# A minibinder against the strands of ribosomal protein uS17

The starting design was a 70-residue helical minibinder lying across several strands of its target, small ribosomal subunit protein uS17. All structures here were computed, and the verdicts came from predicted interface scores, not from measured affinities.

Target sequence: GGLLSFSAPRSFFLETGKEKLPRYYKNIGLGFKTPKEAIEGTYIDKKCPFTGNVSIRGRILSGVVTKMKMQRTIVIRRDYLHYIRKYNRFEKRHKNMSVHLSPCFRDVQIGDIVTVGECRPLSKTVRFNVLKVTKAAGTKKQFQKF

Starting design: DYDEAILIMIENNPEEIVEDLYREDPGLIKSPEMQRRILREVVKFHAGDNEELYRLAEEYLKRLVEKYQQ

Here is the predicted structure of the unmutated complex.
């Protein structure tokens, strides 16, 4: 056998003088799968819905990513219909909102569709967390009109 | 997936319309005809020409109309 024999994982902890702690992650419920990067990744994000101390409750919304210049925060756009009573007609409108984006969602791009869930206020303007990303490259609805 | 994301938009749009109308004209939103119209317009807006998504959204429309009827 080797000169420096390896023993069970418990002896690795003792030999390094460090206690290795398991990575905390959780299921958020509502049918959303915990991403593999949240389970196996090394990032630290207290605001992550899968590894942090944030619970998802309240509304679930969808929108399109429009800005990604902030760290761990993106801006999404939600198009919707508004009813105008005076003219008995519907009008297209939109709202922009800032949402938290956990590092576990890699390769998010402008144009992707995200599903977000309501949580406690994370900052003055951020009250939602990204739960799922759908890549725009898999759709042909780029001409959805306006 | 994409269809699920669109169905979420379809579910949330009528709630916003209902909240605005309730403040302005509660009698109008109680009309079954107006409720059906809102849902049809919202489904068309979000579902576009996707026949499979449109069918799923129409099933939601039926249940939502039943929810708002007296």
């Amino acid at each position: 056998g080797g000169l420096l024999s390896f023993s069970a994982p418990r002896s690795f902890f003792l030999e390094t003088g460090k206690e290795k702690l398991p990575r905390y992650y959780k299921n958020i419920g509502l049918g959303f799968k915990t991403p593999k990067e949240a389970i196996e990744g090394t990032y630290i994000d207290k605001k992550c819905p899968f590894t942090g101390n944030v619970s998802i409750r309240g509304r679930i919304l969808s929108g399109v990513v429009t800005k990604m210049k902030m760290q761990r925060t993106i801006v999404i756009r939600r198009d919707y219909l508004h009813y105008i009573r005076k003219y008995n007609r519907f009008e297209k409108r939109h709202k922009n909102m800032s949402v938290h984006l956990s590092p576990c969602f890699r390769d998010v791009q402008i144009g992707d569709i995200v599903t977000v869930g309501e949580c406690r206020p994370l900052s003055k303007t951020v009250r939602f967390n990204v739960l799922k990303v759908t890549k725009a490259a898999g759709t042909k609805k780029q001409f959805q009109k306006f | 997936d994409y269809d699920e994301a669109i169905l979420i938009m379809i579910e949330n749009n009528p709630e916003e319309i209902v909240e605005d109308l309730y403040r302005e004209d509660p009698g109008l939103i109680k009309s079954p005809e107006m409720q059906r119209r809102i849902l049809r317009e919202v489904v068309k807006f979000h579902a576009g020409d996707n026949e499979e998504l449109y069918r799923l959204a129409e099933e939601y429309l039926k249940r939502l109309v039943e929810k708002y009827q007296q």

The binder's first helix ran along the target's I60, L61 and S62 and continued toward Y80 and L81. Its third helix covered the target's F90 and neighbouring strand residues, while the short stretch between those helices met the target's R85. Each trial altered the binder and was compared with the reference, the best design up to that point.

## 1. R37Y

In the binder's third helix, R37 hydrogen-bonded to the target's N88, including its backbone, and rested against N88 and F90. Replacing it with tyrosine left the score essentially unchanged, and the reference stayed. Y37 retained only the F90 contact. Its aromatic surface may have compensated for the lost hydrogen bonds.

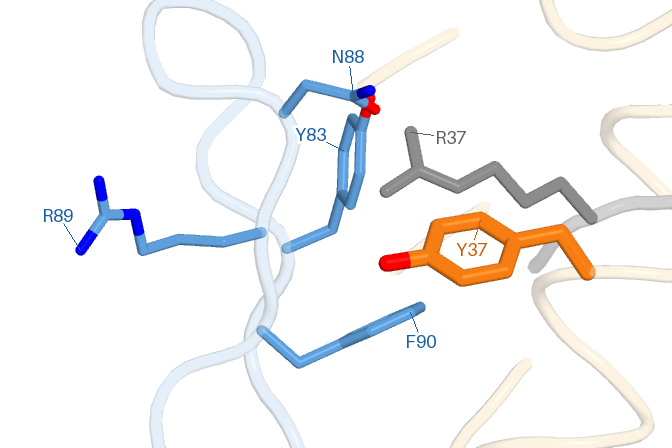
R37Y near the target's Y83, N88 and F90, with the old side chain gray, the new one orange and target residues blue. Here and below, any dashes link polar atoms that lie close in one sampled model; the text follows the consensus of the predictions, so the two can differ.

## 2. A5S + N13D

Both mutations lay in the first helix. A5 made a backbone hydrogen bond to the target's S62, and N13 lay against Y80 and L81, hydrogen-bonding to the L81 backbone. The pair was far inferior by the score.

S5 only grazed the target's S62, I113 and T134, D13 kept only Y80, and the binder's Y2 lost contact with I113. Aspartate lacks the amide that lets asparagine donate a hydrogen bond, a plausible cause, although neither mutation was tested alone.

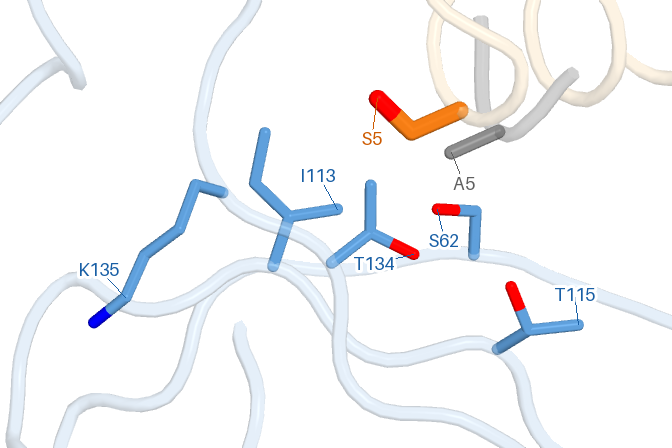
A5S beside the target's S62, I113 and T134.

## 3. L21E + D49E

L21, in the first helix, leaned on the target's Y83, whereas the loop residue D49 had no lasting contact with the target. By the score this variant was greatly inferior, and it could not be placed reliably. A carboxylate probably suited the Y83 ring less well than leucine, but D49E may also have contributed.

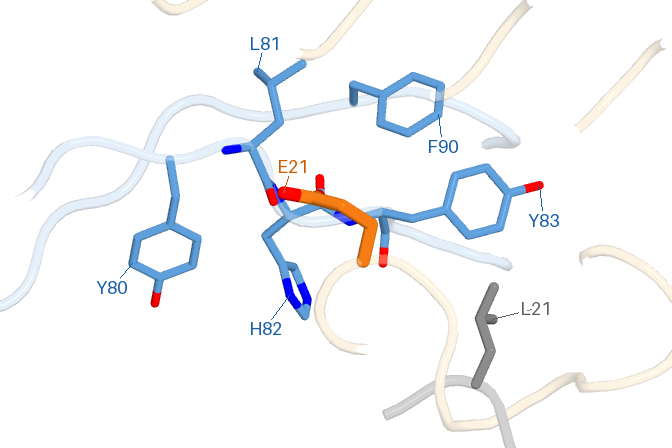
L21E overlaid on the reference pose, near the target's Y83 and F90.

## 4. E15Y + D20Y

Two acidic residues of the first helix became tyrosines. E15 had no regular partner on the target, and D20 only brushed its H82. The result was markedly inferior by the score, with an uncertain binding position. Such sparse contacts did not explain the loss, though removing negative charge may have mattered against this basic target.

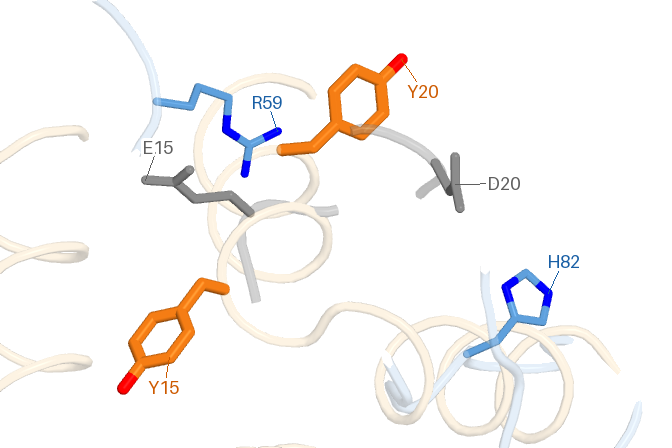
E15Y + D20Y overlaid on the reference pose, with the target's R59 and H82.

## 5. D25Y

D25, in the loop after the first helix, lay against the target's R85 and formed a salt bridge with it. Tyrosine here proved far inferior by the score, and no dependable arrangement of the complex emerged. The substitution removed the charge that complemented R85, and its bulk may also have disturbed the loop.

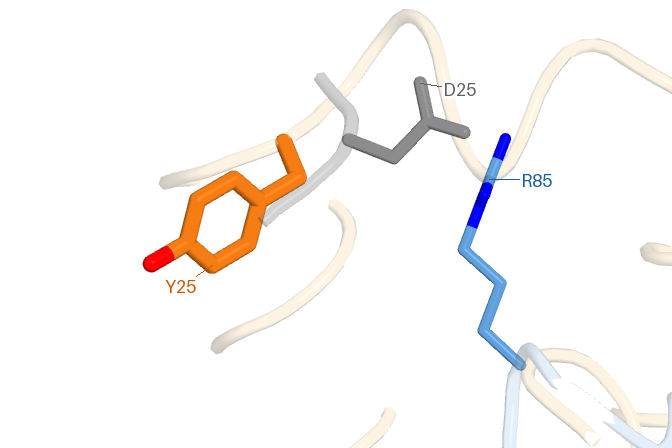
D25Y overlaid on the reference pose, beside the target's R85.

## 6. N12L

From the first helix, N12 hydrogen-bonded to the backbone of the target's I60 and touched L61. The score rated the leucine variant much inferior, and its placement was unreliable. Leucine is close to asparagine in size but has no side-chain hydrogen-bonding groups, so it probably left the target's backbone without a partner.

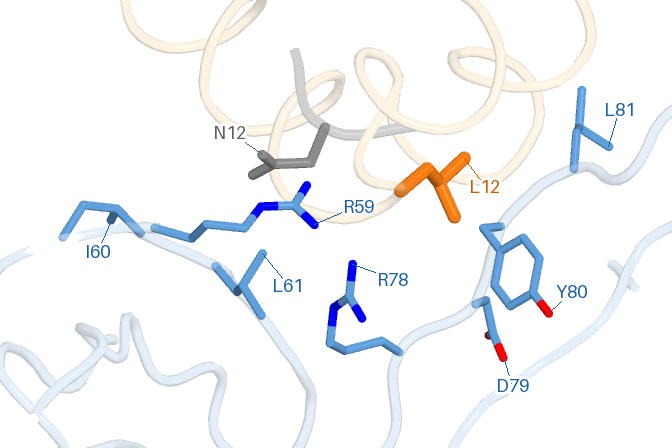
N12L overlaid on the reference pose, near the target's I60 and L61.

## 7. A5S + R37P

This pair altered A5, with its backbone hydrogen bond to the target's S62, and R37, which engaged N88 and F90. It was inferior by a wide margin in the score, and the model gave no trustworthy docking. Proline lacks a backbone NH and could have distorted the third helix. However, A5S was also present in the poorly scoring second trial, so its share remained unresolved.

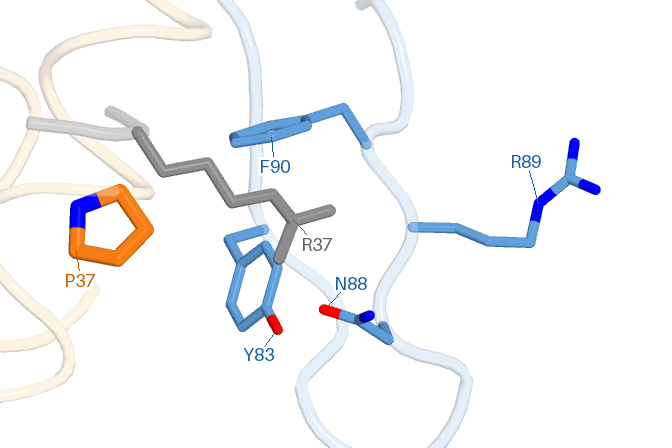
R37P near the target's Y83, N88 and F90.

## 8. A5E

A5, hydrogen-bonded through backbone to the target's S62, was now changed alone to glutamate. The score was about level, so the reference was retained. E5 hydrogen-bonded to the target's S62, T115 and T134 and touched I113. There was evidently room for a longer side chain, but the new bonds may only have repaid the cost of taking a carboxylate out of water.

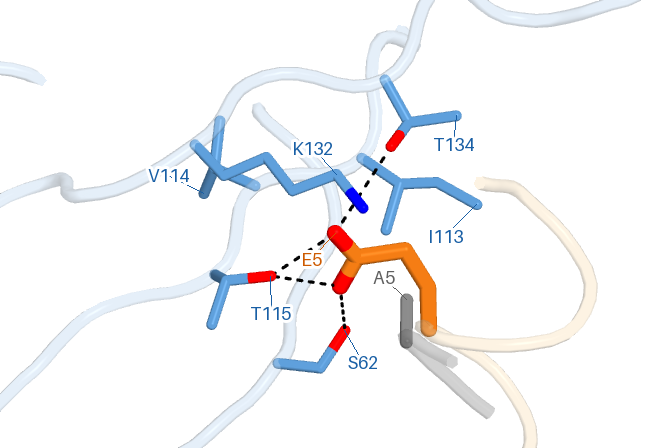
A5E among the target's S62, I113, T115 and T134.

## 9. I8N

I8, in the first helix, nestled against the target's I60, L61, S62 and T115. Asparagine made no appreciable difference to the score and was not adopted.

N8 hydrogen-bonded to the backbone of the target's I60 and S62, made a further bond to S62, and stayed against L61 and S62. Meanwhile, the binder's A5 lost its backbone bond. This strand offered both nonpolar surface and polar groups, and one kind of recognition apparently substituted for the other.

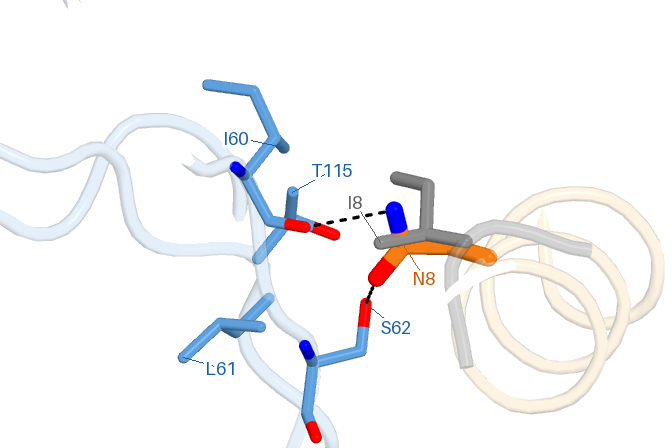
I8N with the target's I60, L61, S62 and T115.

## 10. R37Q

Glutamine replaced R37, the binder's link to the target's N88 and F90. This variant was inferior by the score. Like tyrosine, Q37 touched F90 and lost the bonds to N88, but its smaller, polar side chain probably offered the ring too little surface in return.

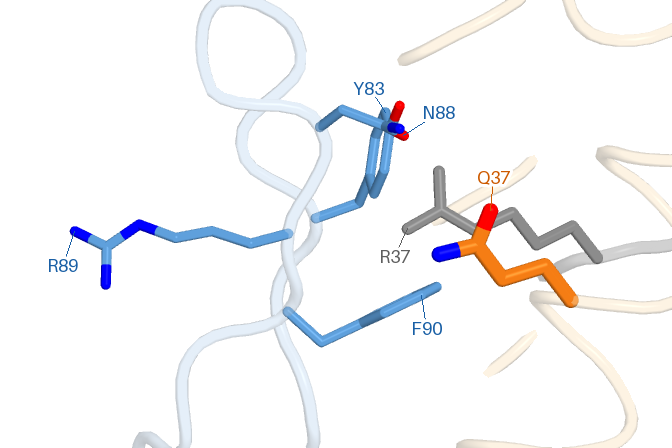
R37Q near the target's Y83, N88 and F90.

## 11. L28E

L28, in the second helix, rested against the target's R85. With glutamate there, the design became far inferior by the score and had no well-defined position on the target. Although an acid beside arginine can form a salt bridge, leucine may have been needed to cover the arginine's hydrocarbon stem or to support the binder's fold.

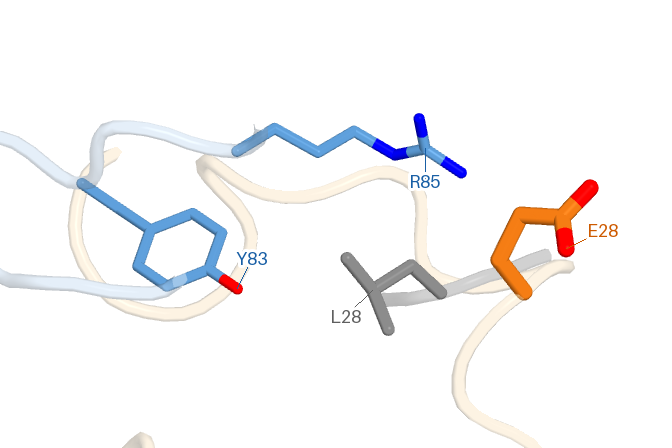
L28E overlaid on the reference pose, with the target's Y83 and R85.

## 12. N13E

N13, which contacted the target's Y80 and L81 and bonded to the L81 backbone, was replaced by glutamate. The score marked this as strongly inferior, and the modelled placement was doubtful. Like aspartate in the second trial, charged glutamate cannot donate a side-chain hydrogen bond. Both results were consistent with a need for the neutral amide here.

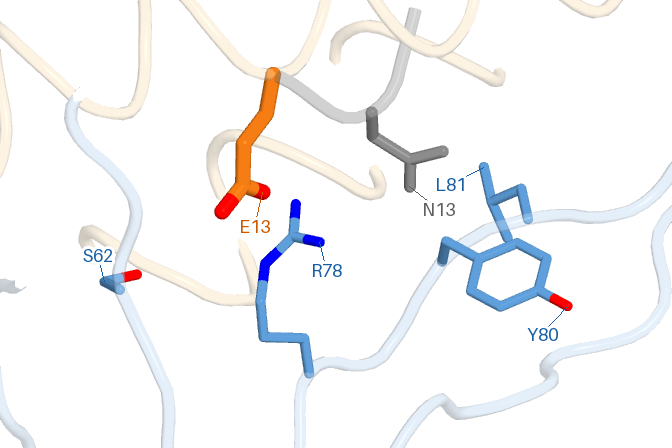
N13E near the target's R78, Y80 and L81.

## 13. I29L

I29, in the second helix, made no persistent contact with the target. Its isomer leucine was superior by the score, and this design became the reference. L29 also stayed clear of the target, so contacts did not account for the gain. Leucine generally suits helices better than isoleucine and may have steadied this part of the binder.

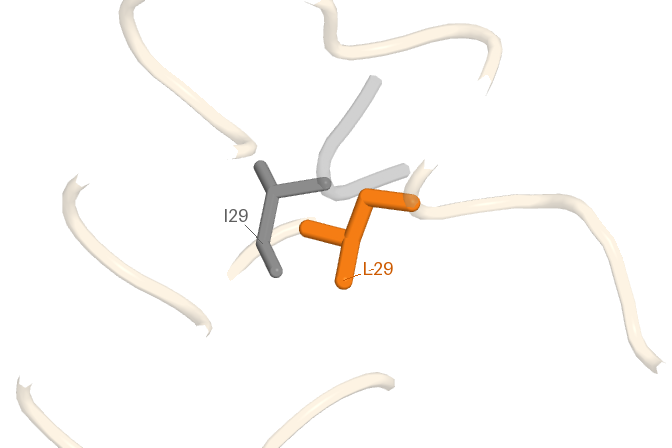
I29L, with no target residue near enough to be drawn.

## 14. E16A + L21Y

Both positions were in the first helix. E16, salt-bridged to the target's R78 in the starting design, now only skimmed Y80 and K95, while L21 still lay against Y83. The combination scored as far inferior to the new reference, without a reliable binding geometry. Tyrosine may have crowded the target's Y83, or the loss of an acid may have hurt; the trial could not separate these effects.

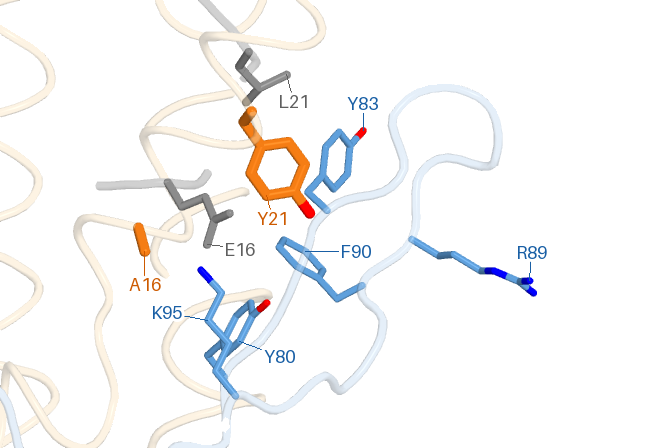
E16A + L21Y overlaid on the reference pose, near the target's Y80, Y83 and K95.

## 15. E11K

E11, in the first helix, had no consistent target partner. Reversing its charge gave a design that was superior by the score, and E11K joined I29L in the reference.

K11 made no lasting contact either, but the binder's E15, about a helical turn away, gained a salt bridge with the target's R59. Removing a neighbouring negative charge may have let E15 reposition, an indirect route to better recognition.

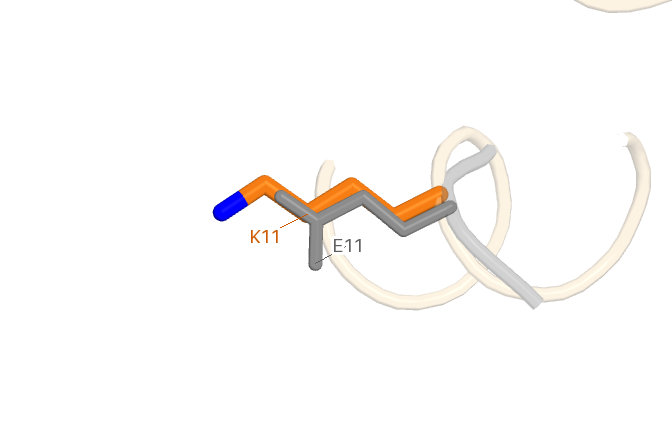
E11K, with no target residue within drawing range.

## 16. P14M + R37M

P14, in the first helix, did not regularly touch the target, while R37 still engaged its N88 and F90. The double methionine variant was superior by the score, and both mutations were carried forward.

M14 remained outside the interface. M37 gave up the target's N88 and lay against both Y83 and F90, while the binder's I8 lost contact with T115. Flexible, nonpolar methionine plausibly fitted the aromatic pair well, and removing proline may have helped the first helix. Neither mutation could be credited alone.

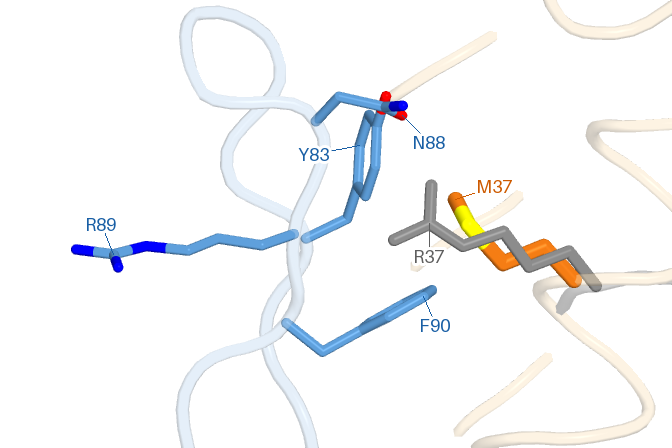
R37M near the target's Y83, N88 and F90.

## 17. Y2F

At the start of the first helix, Y2 now rested on the target's I113 and T134. Phenylalanine was comparable by the score, and the reference kept tyrosine. F2 preserved both contacts and added the target's A137, suggesting that the hydroxyl contributed little.

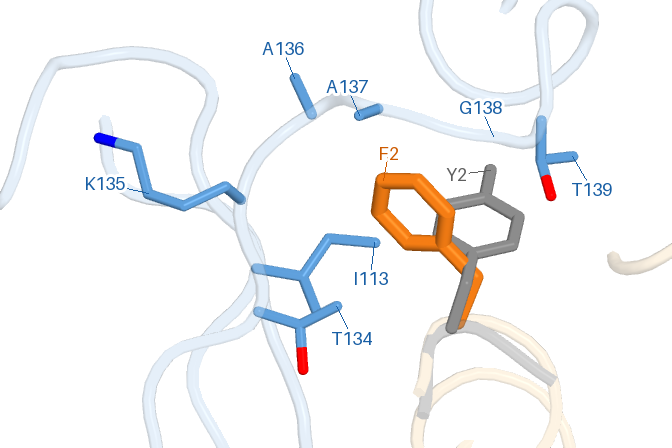
Y2F beside the target's I113, T134 and A137.

## The resulting design

The best design carried E11K + P14M + I29L + R37M. It was far superior to the starting design by the score, and its interface was predicted with confidence.

Final design: DYDEAILIMIKNNMEEIVEDLYREDPGLLKSPEMQRMILREVVKFHAGDNEELYRLAEEYLKRLVEKYQQ

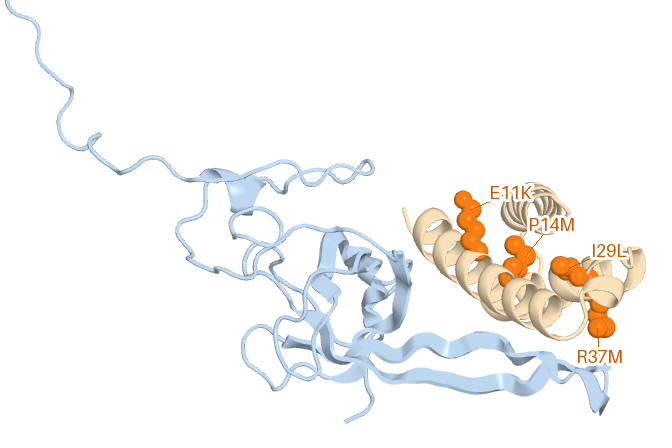
The final complex, with the target pale blue, the binder pale orange and the side chains changed from the start as orange spheres.

## What the target asked of a binder

The predictions favored neutral amides at binder positions 12 and 13, hydrogen-bonding to the backbone of the target's I60 and L81. Leucine at 12 and acids at 13 went with large losses. Beside the target's R85, they favored aspartate at 25 over tyrosine and leucine at 28 over glutamate.

Around the target's Y83 and F90, the preferred design presented largely nonpolar side chains: I17, L21, M34 and M37, alongside E41. Position 37 could forgo its hydrogen bonds when tyrosine, or methionine together with P14M, took over. Glutamine there was disfavored, as were the pairs containing proline at 37 or replacing L21. The binder's F45 against the target's D79–L81 and K92, M9 against S62, G63 and I113, and E4 paired with K132 also carried the interface, though none was varied.

Binder positions 2, 5 and 8 allowed some alternative chemistry, but extra hydrogen bonds at 5 and 8 brought no predicted advantage, and both pairs containing A5S fared badly. Overall, the predictions favored preserving the backbone-binding amides and nonpolar cover for the aromatic rings, while refining positions such as 11 and 29 that lay outside the interface.